# Fitting a nanobody to a strand edge of glucose-6-phosphate dehydrogenase

The edge of a β-strand poses an awkward chemical problem: its backbone needs precisely aligned hydrogen-bond partners, while the side chains around it mix hydrophobic and charged groups. This nanobody faced such a site on a target annotated as glucose-6-phosphate dehydrogenase from Micrococcaceae. All structures and binding outcomes here came from prediction rather than measurement.

Target sequence: MLLDNDVFREFDRMVKQAFNGSPGFDRAHLMPMDAWKDEQGFHAELEIPGIDPDAVELSVERNVLKIRATRPEQATDDQLLVRERAWGAFGRDLILSDHLDVDNIHAHYEDGLLRLDIPITEKSKPKRIAITKGNRSKELTS

Starting nanobody: DVQLQASGGGSVQAGGSLRLSCVASQNIFSEYRVGWYRQVPGSQRERVALISGDIKIYAGSVEGRFTISRDNAKNSIYLQMNNLKPEDSAVYYCRAIGDYDYWGQGTQVTVSS

Predicted complex (target, then binder):
Amino acid sequence: MLLDNDVFREFDRMVKQAFNGSPGFDRAHLMPMDAWKDEQGFHAELEIPGIDPDAVELSVERNVLKIRATRPEQATDDQLLVRERAWGAFGRDLILSDHLDVDNIHAHYEDGLLRLDIPITEKSKPKRIAITKGNRSKELTS
Amino acid sequence: DVQLQASGGGSVQAGGSLRLSCVASQNIFSEYRVGWYRQVPGSQRERVALISGDIKIYAGSVEGRFTISRDNAKNSIYLQMNNLKPEDSAVYYCRAIGDYDYWGQGTQVTVSS
């Protein structure tokens, strides 16, 4: 594999920038967010009203979750009297704890909110008293 | 019982494109989290792309190059893979996650430099 070291450095810069915002996004394009943790895992709600769910994309690399959304510009009708709503590309980068199972992110969009739920990994859960065998998902088909 | 049938793999040169398809024997893709995983021998399967509640989730290594889509009328999901690189070589599996966890048989993708 011939990976360019500049690509890795660019990802590292993006991760470090997540604490101060997201690369290439001013405050109007950061999607306001509430986030919390509980025994089930990490949860977040991001405000992105009036967006088609297909205009939202997530990507994950090295515990960095990139959230991207696009709101199209209003039609070029010159009759607009006020234009206060931001448009174009919105983004937010989140650095996730190693205790979270990023392979099992649940996401959905409803009522102008993107909801994210990321469970805790099995190694981070409190140990249980009973161990159950044979309770597996169906992974094979004949 | 539900079966997932993946197809569309093959050999291509770096920079090429392939489109993977996965057909379910029953209408489950509209309600399940559905997507594509890949595995190189000796490694764990990794998520490539997933649709969860109509939201698309990609691995960072394929962002901008791969596009997942779903056609509920055909009980199918697809993975359009553009600008393929040798590190994309793997067996690709489709998966549907809901009340049950279903896996397809896999389809080989080989990208030569």

Numbering runs sequentially along each chain, without an antibody scheme. In the starting model, binder Lys56, Tyr58 and Gly60 paired their backbones with target Leu58 and Val60. Binder Ile55 lay among hydrophobic side chains between that strand and the one carrying target His106 and Ala107, and binder Arg47 and Glu63 formed salt bridges with target Asp103 and Lys66, respectively. Each candidate was built on the current lead and compared with it.

## S52N

The first candidate altered binder Ser52 in CDR2, which hydrogen-bonded to the backbone of target Ala107. The predicted call was a large loss of binding. No reliable complex emerged; perhaps an amide on so short a stalk could not adopt the geometry the hydroxyl had used.

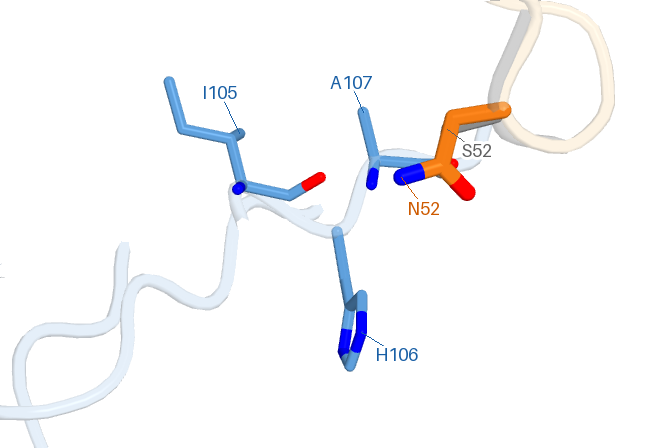
S52N laid onto the earlier pose near target His106 and Ala107, with the old side chain gray, the new one orange and target residues blue. In every panel, a dashed line is a polar contact in that particular model; the text follows the consensus of the predictions, so the two can differ.

## S52E

The same serine, with its bond to target Ala107, next became glutamate. With this substitution included, the binder was predicted to outbind the current lead. Glu52 kept that bond and also packed and hydrogen-bonded against target His106, which lost its hydrogen bond to binder Arg33. The longer reach to the imidazole plausibly outweighed this and the loss of the binder's Arg47 salt bridge. S52E was carried forward.

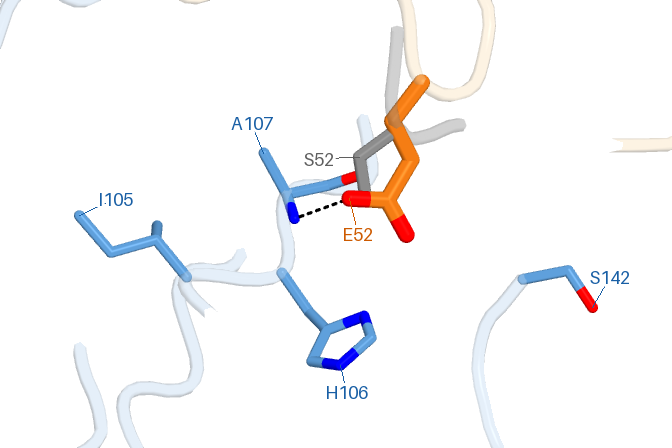
S52E beside target Ile105, His106 and Ala107.

## E52L

Leucine then replaced binder Glu52, the partner of target His106 and Ala107. This appeared to leave predicted affinity far lower. The binder could not be placed with confidence, probably because a hydrocarbon offered nothing to these polar groups.

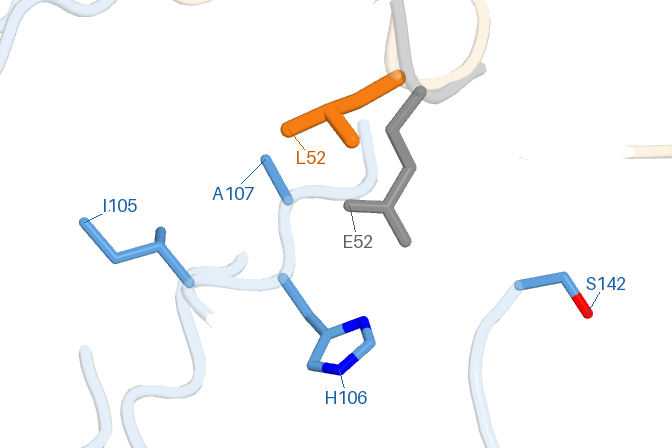
E52L laid onto the earlier pose near target His106 and Ala107.

## I57T

Binder Ile57, in CDR2, rested against target Leu58. With threonine there, modelled binding fell sharply, and the pose became uncertain. Threonine keeps the β-branch but is smaller and polar, so hydrophobic cover for the leucine was likely what mattered.

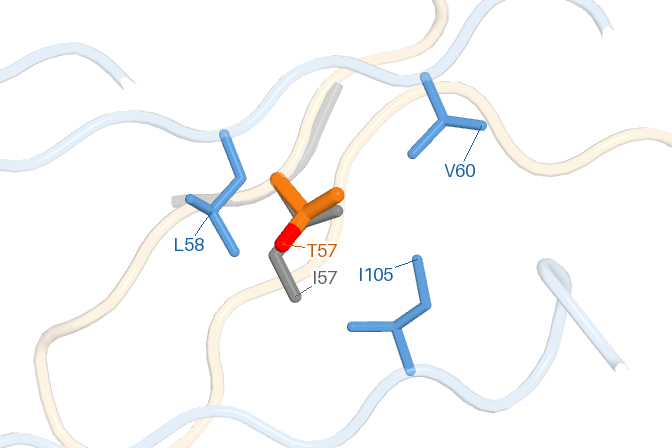
I57T with target Leu58, Val60 and Ile105.

## R33Y

In the current lead, CDR1 Arg33 lay against target His106 and hydrogen-bonded to the backbone of target Ile105. The predicted effect of tyrosine was strongly negative. No trustworthy arrangement was found, suggesting that a rigid ring could not replace a flexible, cationic hydrogen-bond donor.

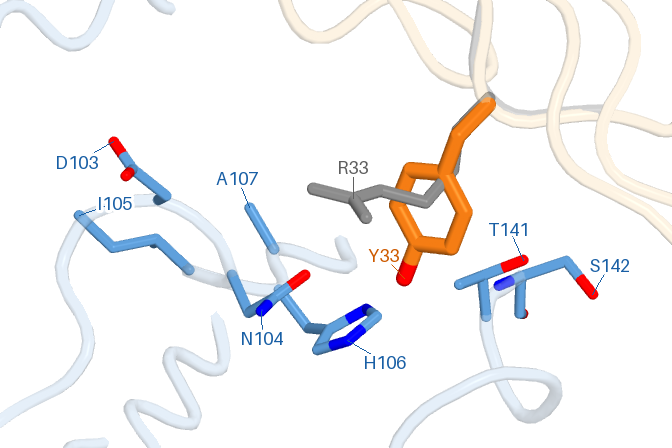
R33Y laid onto the earlier pose near target Asn104, Ile105 and His106.

## Y58F

Binder Tyr58, in CDR2, now engaged the target only through backbone bonds to Leu58 and Val60. Phenylalanine made predicted binding no different. It preserved those bonds and leaned on target Glu57, so the hydroxyl seemed dispensable. The lead kept tyrosine.

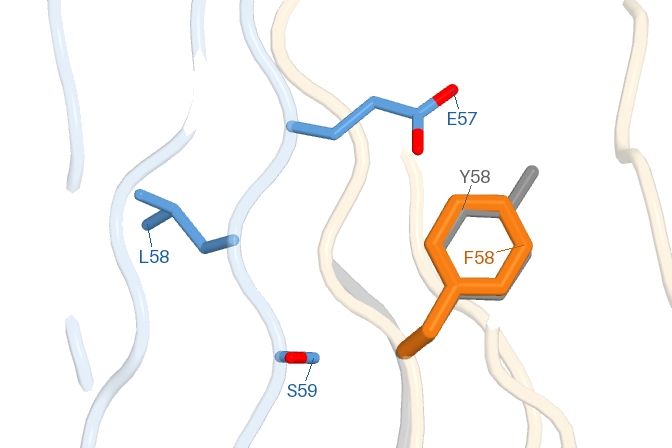
Y58F alongside target Glu57, Leu58 and Ser59.

## R33T

This candidate put threonine in place of binder Arg33, which touched target Ile105 and His106. The prediction was a steep reduction in binding. Thr33 made no persistent contact, the pose shifted, and binder Glu52 lost its bond to target Ala107. With both replacements faring badly, arginine's combination of reach and polarity looked important.

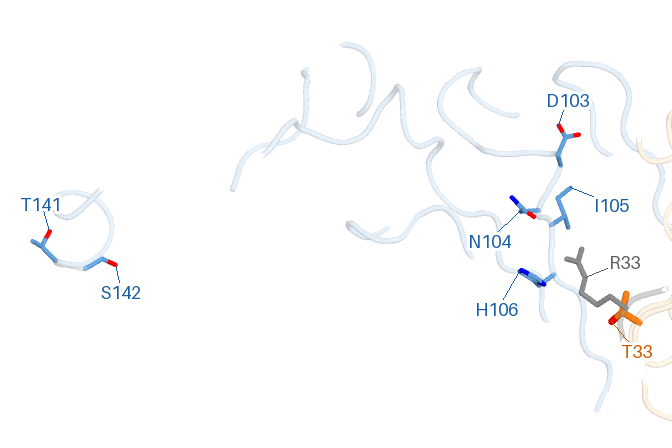
R33T near target Asn104, Ile105 and His106.

## I97R

Binder Ile97, in CDR3, had no lasting contact with the target. Carrying arginine instead, the binder was expected to underperform the current lead. Arg97 only grazed target Asn104, while binder Arg33 lost its packing on target His106 and the binder's Glu63 salt bridge disappeared. The new charge may have disturbed existing contacts for little return.

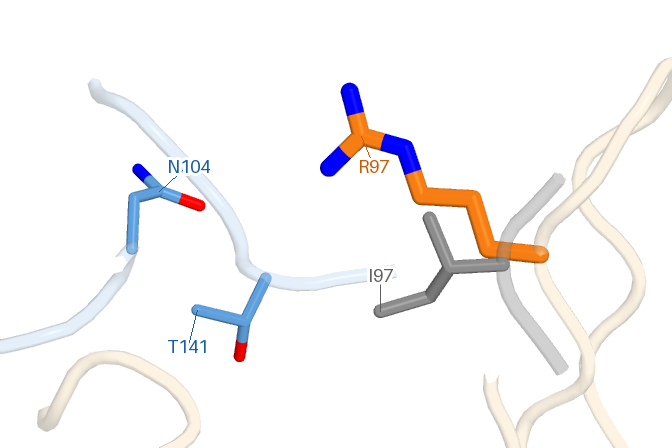
I97R near target Asn104 and Thr141.

## Y58S

Serine removed the ring of binder Tyr58, whose backbone paired with target Leu58 and Val60. Computed affinity came out lower. The pairing survived, so the contacts did not explain the loss; aromatic residues favor β-structure and may have steadied this strand.

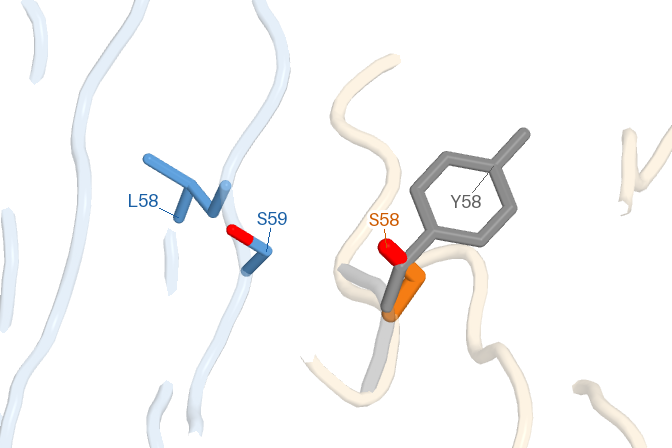
Y58S by target Leu58 and Ser59, with the old binder laid onto the new pose.

## Y58W

Tryptophan enlarged the same tyrosine above its backbone bonds to target Leu58 and Val60. Predicted binding went up against the current lead. Trp58 retained the pairing, hydrogen-bonded to target Glu57 and packed on target Ser59, although the binder's Glu63 salt bridge was lost. The indole probably helped by offering both a broad face and an NH donor. Y58W joined S52E in the lead.

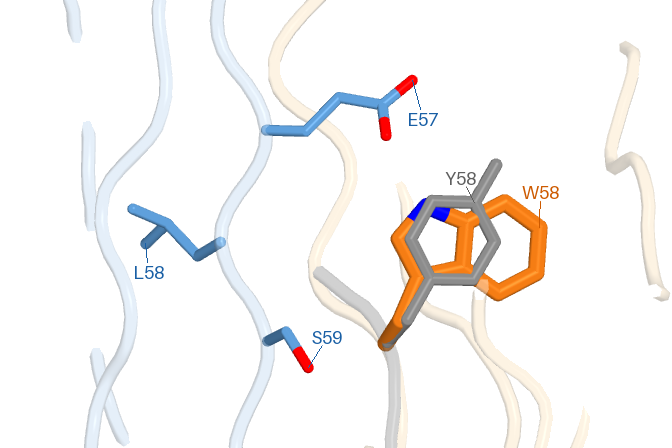
Y58W alongside target Glu57, Leu58 and Ser59.

## E52G

Glycine stripped the side chain from binder Glu52, which packed and hydrogen-bonded against target His106 and Ala107. The computed effect on binding was heavily negative. Gly52 made a backbone bond to target Ala107, but the pose moved and binder Arg33 left target His106 for Asn104. The glutamate had apparently helped hold this side of the interface in register.

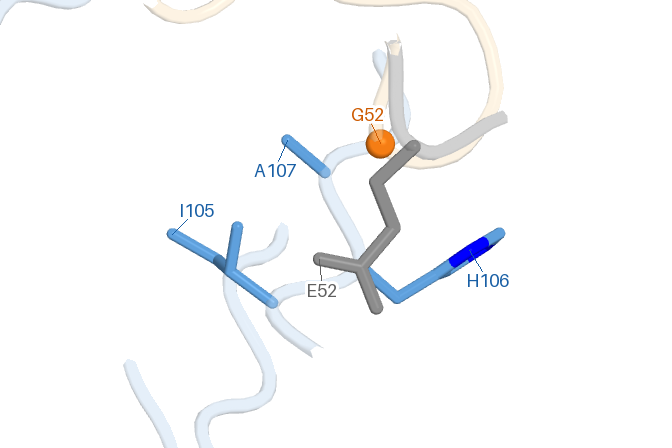
E52G near target His106 and Ala107, with the old binder laid onto the new pose.

## E52Q

Glutamine kept the length of binder Glu52, still bonded to target His106 and Ala107, but removed its charge. It made predicted binding weaker. Gln52 hydrogen-bonded to the backbone of target Ile105 and Ala107 and packed on His106, but no longer hydrogen-bonded to it. Across the series, length and polarity together seemed useful, and a carboxylate suited the histidine best.

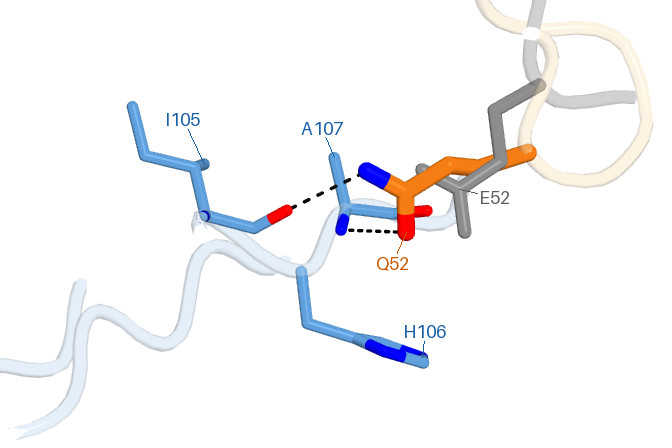
E52Q beside target Ile105, His106 and Ala107.

## G53N

Binder Gly53, in CDR2, made no consistent contact before it became asparagine. The model called for enhanced binding. Asn53 hydrogen-bonded to the backbone of target Ala107 and packed on His108, while binder Lys56 gained a backbone bond to target Val56. Binder Arg33 lost its bond to target Ile105, but filling the vacant position and extending the strand pairing presumably counted for more. G53N was added to the lead.

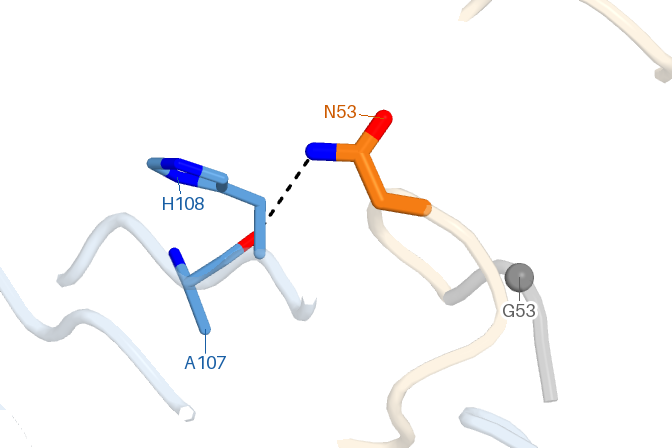
G53N next to target Ala107 and His108.

## D101A

Binder Asp101, in CDR3, sat against the like charge of target Glu139. With alanine there, the binder was predicted to track the current lead closely. Ala101 made no stable contact, so any relief from repulsion may have been small or offset by lost packing. Aspartate stayed.

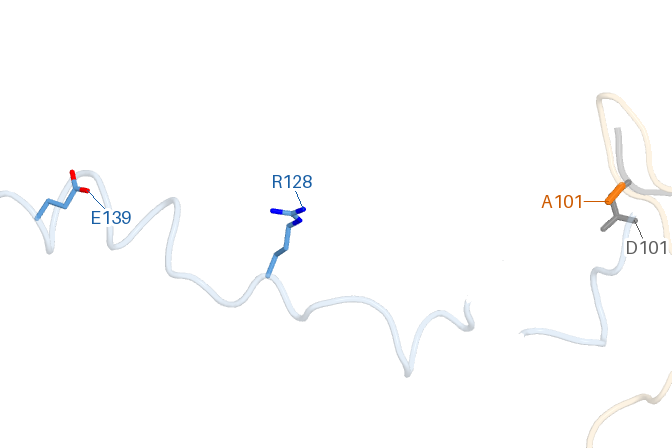
D101A near target Arg128 and Glu139.

## I55L

Binder Ile55, in CDR2, nestled among target Pro53, Val56, Ala107 and His108. Its isomer leucine left expected affinity much lower. Leu55 kept those neighbors and added target Tyr109, yet binder Lys56 lost its backbone bond to target Val56, and binder Asp54 came away from target Pro53. Moving the branch point may have distorted the loop around it.

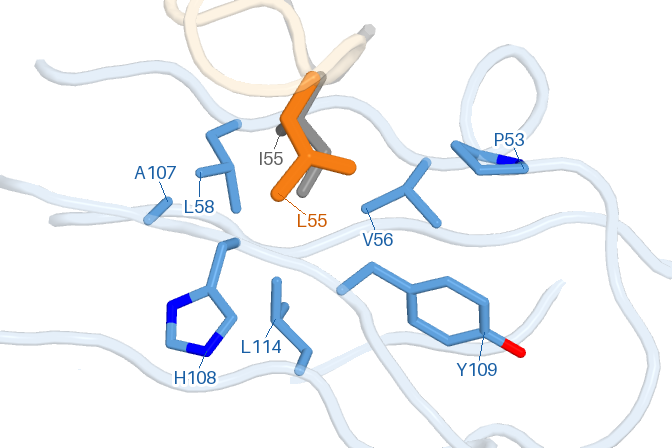
I55L among target Pro53, Val56, Ala107, His108 and Tyr109.

## Y100E

Binder Tyr100, in CDR3, had no regular partner on the target. With glutamate, modelled binding was flat. Glu100 found no partner either, despite basic target residues in the vicinity, and was not retained.

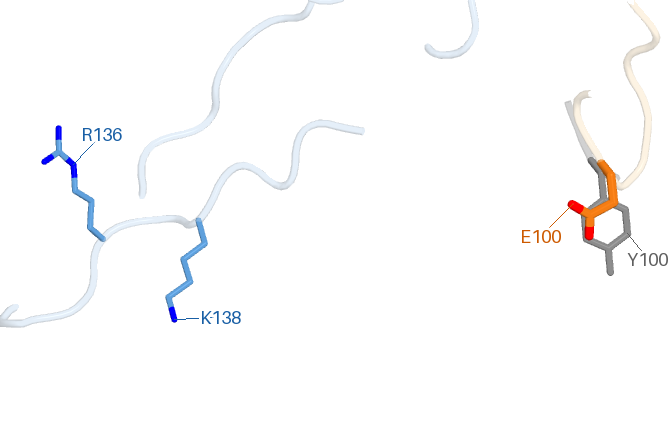
Y100E with target Arg136 and Lys138.

## Y100D

Aspartate put a shorter acid in place of the same unengaged tyrosine. Its predicted effect was neutral. Asp100 also formed no lasting contact, suggesting that this position lay outside the working interface, and the lead was unchanged.

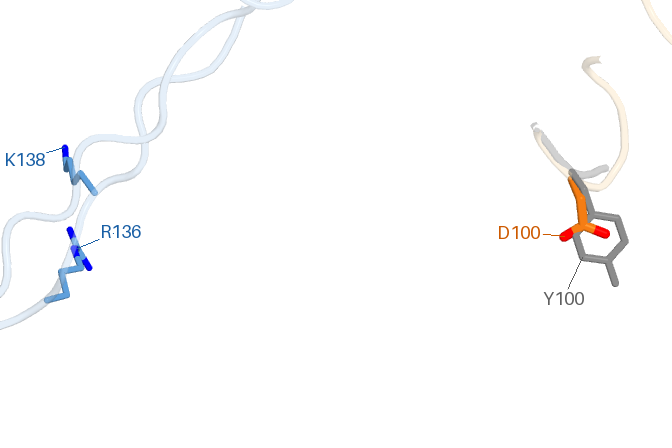
Y100D with target Arg136 and Lys138.

## W58Y

This candidate restored tyrosine in place of binder Trp58, which hydrogen-bonded to target Glu57, packed on Glu57 and Ser59, and paired with the strand's backbone. The reversion weakened predicted binding. The pose shifted and the binder's Glu63 salt bridge returned, but Tyr58 lacked both the hydrogen bond to target Glu57 and the packing on Ser59. That supported a real role for the indole in the model, and tryptophan stayed.

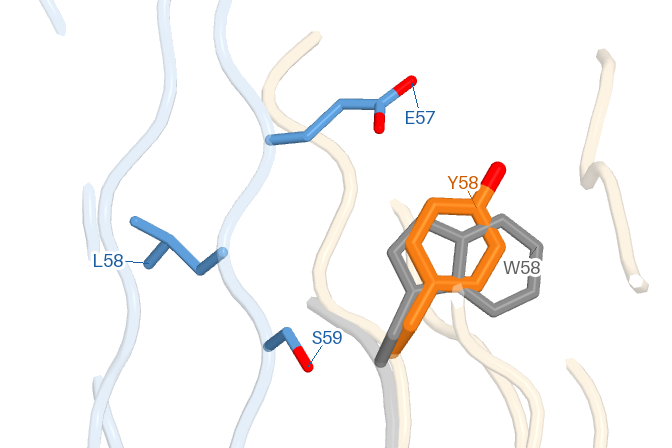
W58Y alongside target Glu57, Leu58 and Ser59.

## The final design: S52E+G53N+Y58W

The best design carried these three CDR2 substitutions. It was predicted to bind far better than the starting nanobody, with a confidently modelled interface.

Final sequence: DVQLQASGGGSVQAGGSLRLSCVASQNIFSEYRVGWYRQVPGSQRERVALIENDIKIWAGSVEGRFTISRDNAKNSIYLQMNNLKPEDSAVYYCRAIGDYDYWGQGTQVTVSS

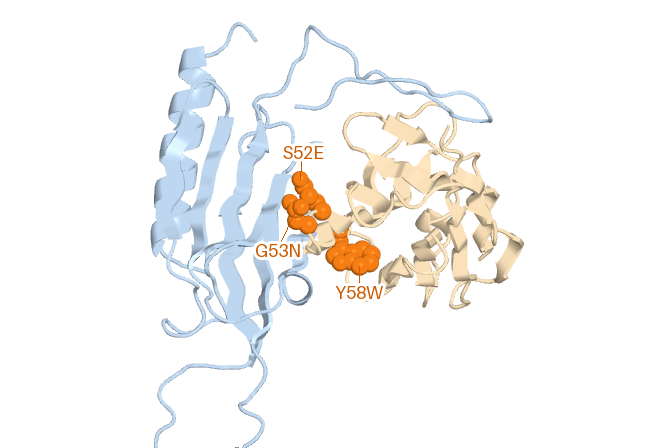
The whole final complex, with the target pale blue, the binder pale orange and side chains that differ from the start as orange spheres.

## What the target wants from a binder

The predictions favored a CDR2 that extended the target's sheet, with binder Lys56, Trp58 and the adjoining Gly60 pairing along the backbone of target Val56, Leu58 and Val60. Binder position 58 preferred an aromatic ring, above all an indole able to cover target Ser59 and bond to Glu57. Isoleucine was favored at binder positions 55 and 57, against the hydrophobic patch around target Pro53, Val56 and Leu58.

The neighboring target strand called for polar partners: glutamate at binder position 52 for target His106 and the Ala107 backbone, and asparagine at 53 for target Ala107 and His108. Binder Arg33 was worth keeping, although it was tested only in an earlier lead and made no steady contact in the final model.

The predictions argued against hydrophobic, neutral amide or glycine replacements at binder position 52, altered branching at 55, a smaller polar residue at 57, serine at 58 and arginine at 97. Adding an acid at binder position 100 or removing one at 101 brought no computed benefit.